The starting design was a 125-residue nanobody (VHH), modelled against a largely helical surface of a bacterial DUF433 domain-containing protein.

Target sequence: MESQPGVCGGEACIVRTRIPVWVLVQARRLNTSEADLLLAYPTLRAEDLANAWAYHRSHPEEIERQIQANEAA

Starting nanobody: QVQLVETGGGLVQTGGSLRLSCKASGRSGIIITMGWFRQAPGKERDFVAKIGAATGRITYADSVKGRFTISRDNASNMVYLLMNNLKPEDTAVYYCAAKALVLTSSGGVKREHYWGQGTQVTVSS

Residues are numbered sequentially along each chain, not by an antibody scheme. All structures and outcomes were computed rather than measured, with each mutation judged by its predicted interface.

In CDR1, I30 lay against target A27 and Y41. In CDR2, A53, A54 and T55 hydrogen-bonded through their backbone to target E71, while K50 bonded to the backbone of target A72. CDR3 placed L101 against target W22 and V23, and L103 and V109 against target Y41. This design was the first template, the running best from which mutants were made.

## G52N/G107Q

The predicted effect of G52N/G107Q was negative. G52 in CDR2 had grazed target E71, and G107 in CDR3 had grazed target T17 and I19. The mutant could not be placed reliably, so its contacts offered no explanation.

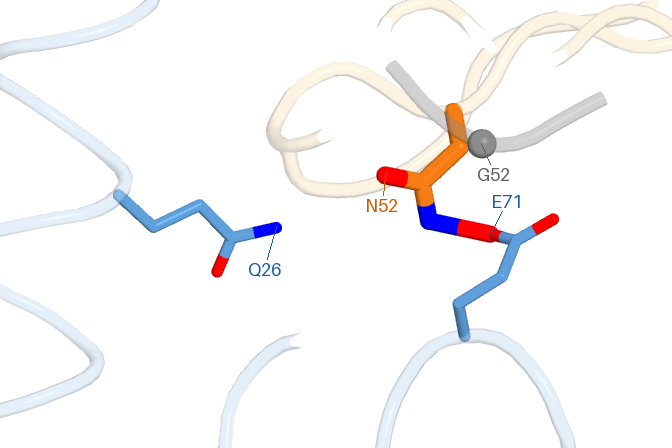
G52N beside target Q26 and E71, with the old side chain gray, the new one orange and target residues blue. Throughout, dashed lines are the polar contacts of just the one model drawn; only those that persist from model to model count as bonds in the text.

## L101V/L103P

The CDR3 mutant L101V/L103P was predicted to bind far better and became the template. V101 kept target V23 but released target W22, which the binder's I32 now reached, while P103 retained target Y41. Smaller, more constrained residues may have let CDR1 and CDR3 seat together better, although neither mutation was tested alone.

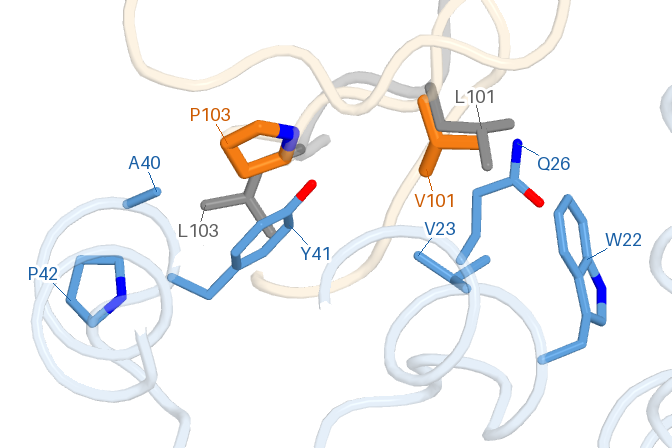
L101V/L103P with target W22, V23, Q26, A40, Y41 and P42.

## I31Q

I31Q, in CDR1, underperformed the template in silico. Both residues hydrogen-bonded to target Q26 through their backbone, and the binder's A54 gained contact with target R29. These contacts did not account for the decline.

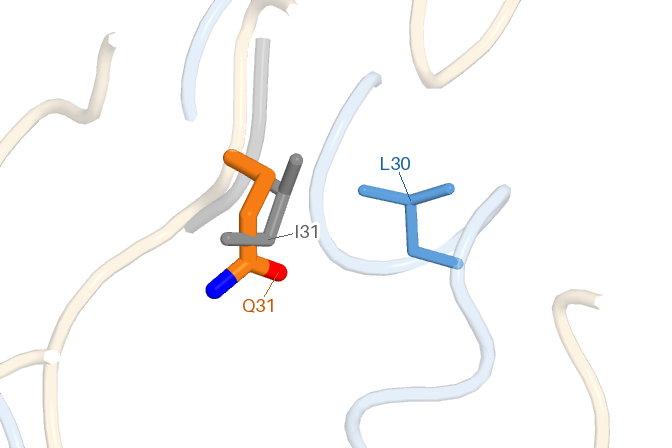
I31Q beside target L30.

## R27I

Predicted binding was reduced by R27I. The CDR1 arginine had brushed target D36, L39 and A40, whereas isoleucine found no lasting partner. Nearby, I30 lost target Y41 and I31 lost its bond to target Q26. Despite new contacts elsewhere, the loop may have settled less favorably.

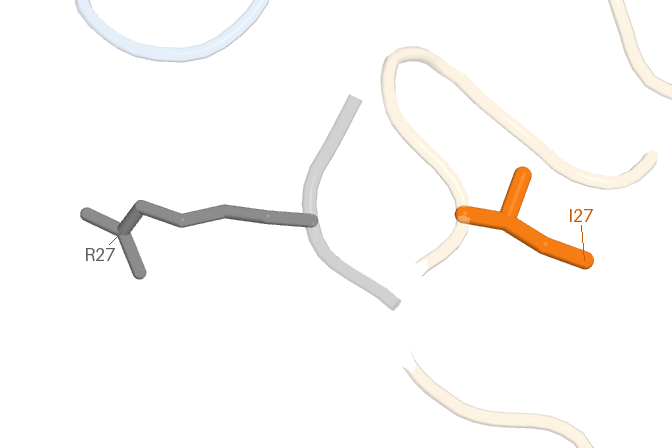
R27I, with the old binder overlaid on the new pose and no target residue near enough to draw.

## K50I/A54Q

K50I/A54Q, in CDR2, was predicted to bind far worse. Q54 reached target Q26, R29 and I67 and hydrogen-bonded to that arginine, but I50 could not replace the lysine's bond to the backbone of target A72. Either that loss or a long polar side chain at position 54 could have been responsible.

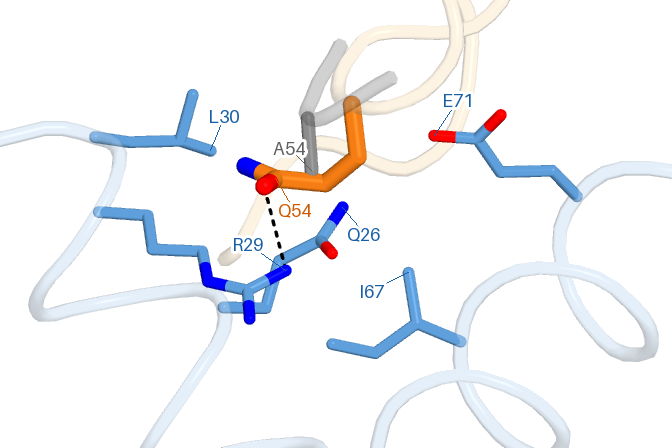
A54Q among target Q26, R29, L30, I67 and E71.

## A54V

A54V outperformed the template in silico and was carried forward. Valine preserved alanine's backbone bond to target E71 and added contacts with target Q26, R29, L30 and I67. Its compact, branched side chain probably filled a recess between these helical segments, meeting nonpolar surface without burying a polar group.

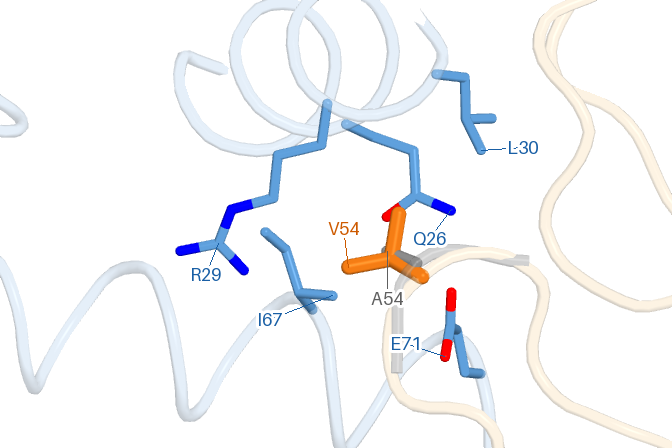
A54V among target Q26, R29, L30, I67 and E71.

## V54H

The predicted effect of V54H was strongly negative. Histidine formed hydrogen bonds to target R29 and E64 but gave up valine's contacts with target Q26 and L30. Polar bonds were apparently a poor substitute for a close nonpolar fit here.

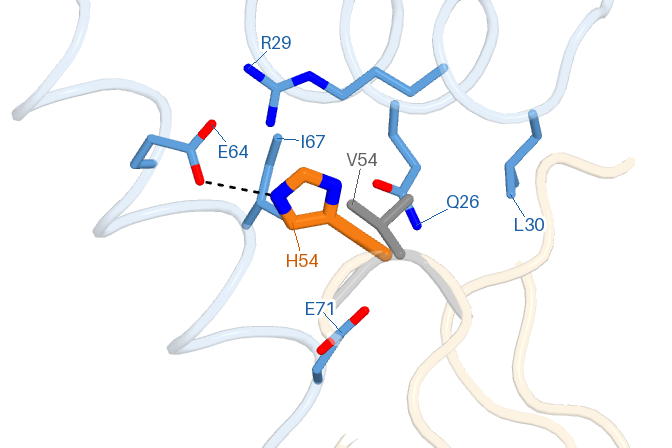
V54H with target Q26, R29, L30, E64, I67 and E71.

## S28L

S28L left predicted binding essentially unchanged and was not retained. The CDR1 serine had skimmed target A40 and Y41, and leucine rested more fully against that alanine. Added nonpolar contact at this spot seemed to matter little.

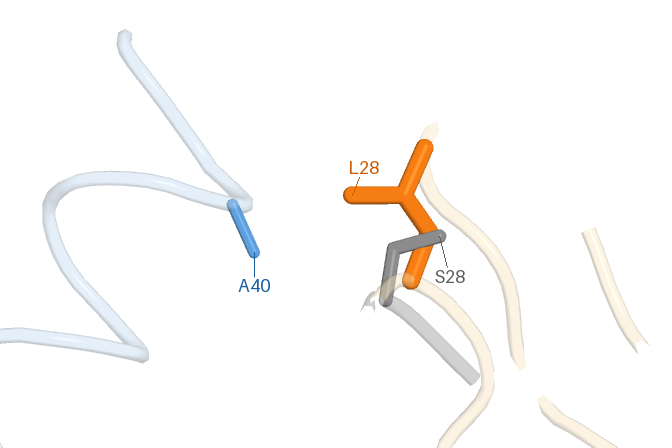
S28L beside target A40.

## I30S/G52R

I30S/G52R was expected to hurt binding severely. Serine lost the contacts that I30 had made with target Q26, A27 and Y41, and nearby I32 parted from target W22 and E71. In CDR2, R52 gained a bond to the backbone of target E71. Losing a hydrophobic anchor was a plausible cause, but so was crowding by the arginine.

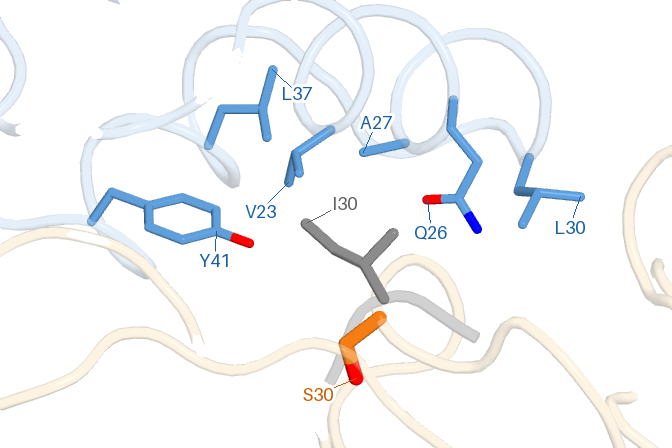
I30S with target V23, Q26, A27, L30, L37 and Y41.

## T55K

T55K, in CDR2, performed much like the template in silico and was not adopted. Lysine formed a salt bridge with target E64, but it lost threonine's side-chain bond to target E71 and brought positive charge near target R29. The gain and the costs may have cancelled.

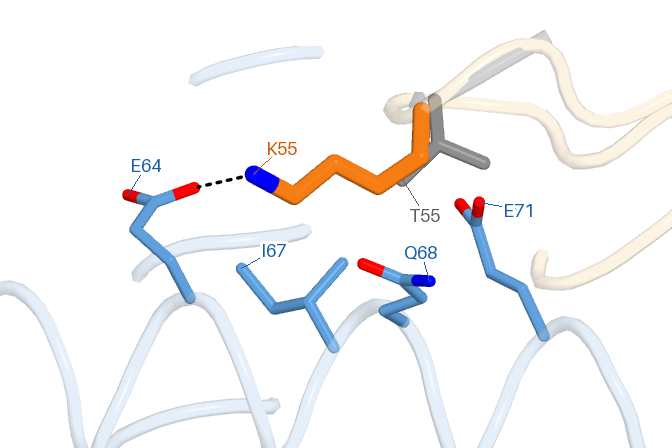
T55K with target E64, I67, Q68 and E71.

## I31L/P103V

I31L/P103V was predicted to bind worse. L31 kept the backbone bond to target Q26, and V103 still lay against target Y41, so the contacts revealed no cause. Proline's restraint on CDR3 may have mattered, but this pair did not isolate it.

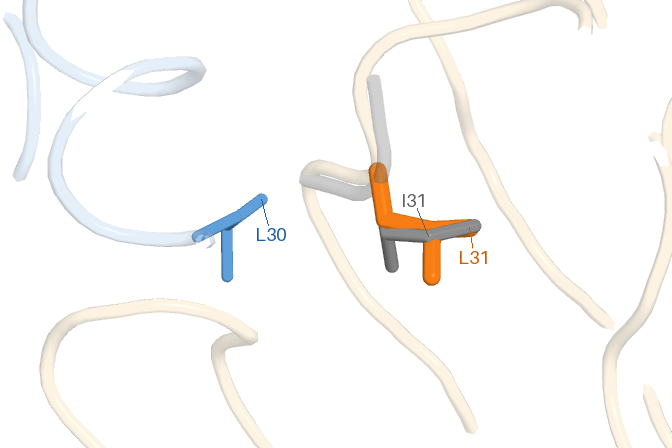
I31L beside target L30.

## I31L/I32L

With I31L/I32L, predicted binding was about the same, and the template stood. L31 again bonded to target Q26, while L32 kept target W22 and exchanged target E71 for Q26. The tolerance of I31L here suggested, without proving, that P103V had caused the preceding decline.

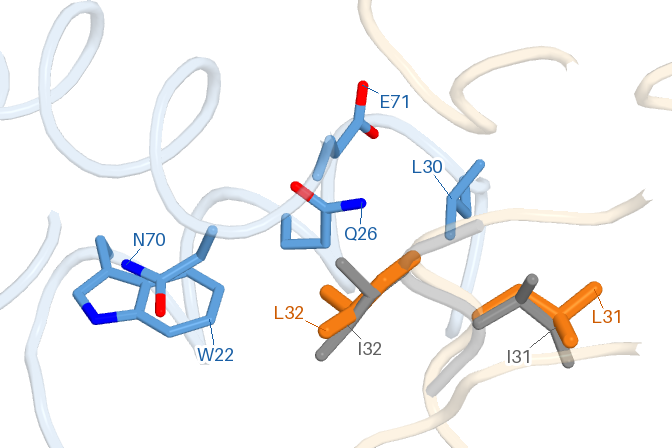
I31L/I32L with target W22, Q26, L30, N70 and E71.

## G107N

The predicted effect of G107N was neutral, and glycine was kept. In place of a backbone bond to target T43, the CDR3 asparagine touched target T17 and T43 and formed a backbone bond with target R18. One set of contacts appeared to serve as well as the other.

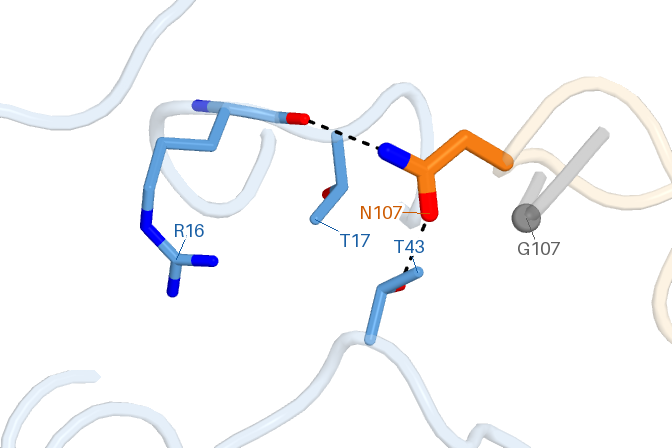
G107N with target R16, T17 and T43.

## A53M/G108S

A53M/G108S was expected neither to help nor to hurt appreciably, and was set aside. M53 reproduced alanine's contact with target L30 and backbone bond to target E71, finding no new partner despite its length. In CDR3, S108 added a bond to the backbone of target T17, without evident benefit to the pair.

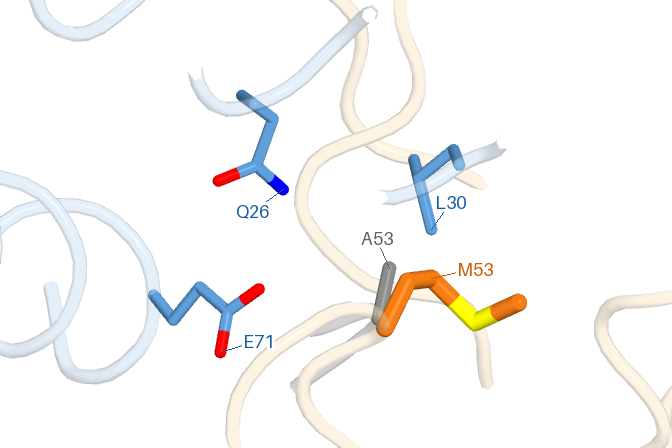
A53M with target Q26, L30 and E71.

## I32F/K50R

I32F/K50R underperformed in silico. F32 kept target W22 and E71 and added target N70, whose backbone lost its bond from the binder's K99. R50 failed to reproduce lysine's bonds to the backbone of target A72 and A73. A looser hold on the target's C-terminal end may explain the result, and either mutation could have contributed.

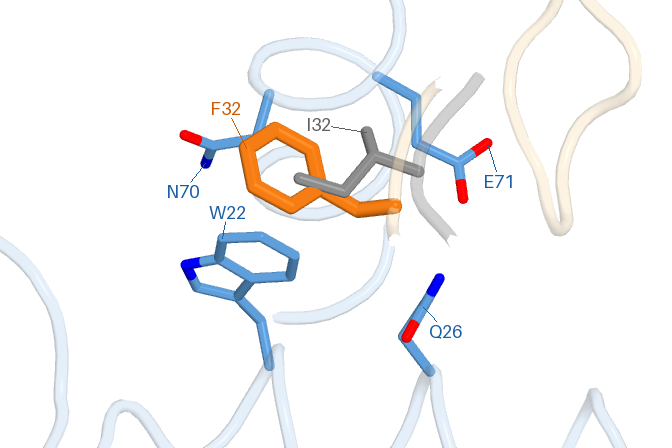
I32F with target W22, Q26, N70 and E71.

## V54L

V54L reduced predicted binding. Leucine met the same target residues as valine, but the binder's A53 lost target L30 and its I30 lost target Q26. The larger side chain probably displaced its neighbors, a size limit also consistent with the histidine and glutamine mutants.

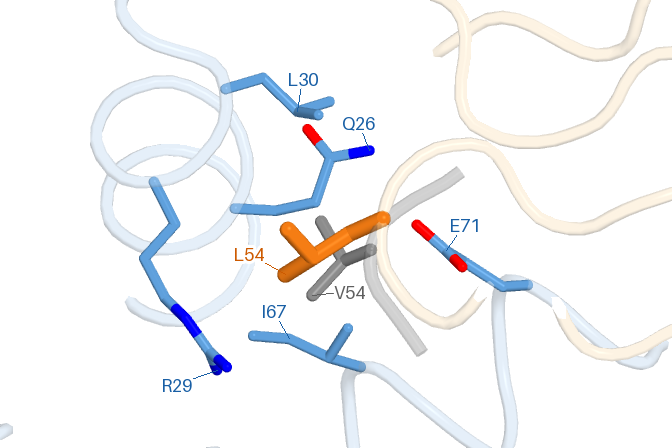
V54L among target Q26, R29, L30, I67 and E71.

## What the predictions favored

The best design carried A54V/L101V/L103P. It was predicted to bind far better than the start, with a confidently modelled interface.

Final nanobody: QVQLVETGGGLVQTGGSLRLSCKASGRSGIIITMGWFRQAPGKERDFVAKIGAVTGRITYADSVKGRFTISRDNASNMVYLLMNNLKPEDTAVYYCAAKAVVPTSSGGVKREHYWGQGTQVTVSS

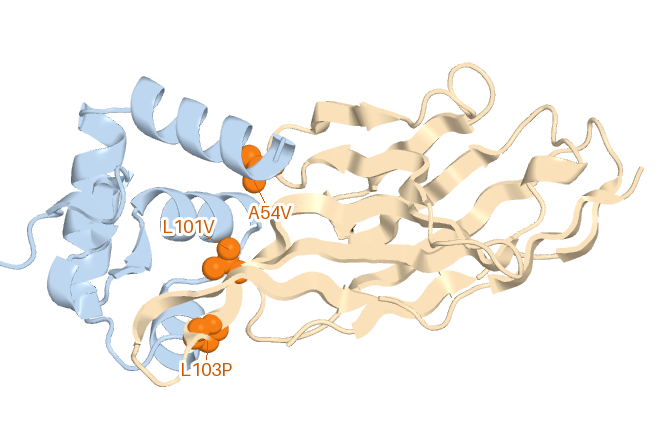
The final complex, with the target pale blue, the binder pale orange and the side chains changed by A54V/L101V/L103P as orange spheres.

The predictions favored compact nonpolar side chains against the target's helices and its Y41. Valine suited binder position 54, between target Q26, R29, L30 and I67, while V101 and P103 together suited target V23 and Y41. In CDR1, the favored arrangement kept I30 against target A27 and Y41, and isoleucine or leucine at position 32 against target W22. The polar anchors were the backbone of binder residues 53 to 55 on target E71, K50 on the target's terminal backbone, and K99 and R111 on target N70.

The predictions disfavored larger or polar residues at binder position 54, glutamine at 31 and isoleucine at 27. Replacing I30, K50, G52 or P103 also appeared costly, though only paired mutations supported this. Extra contacts from positions 28, 55, 107 and 108 brought no clear predicted gain, suggesting that a close fit at the center mattered more than additional bonds around it.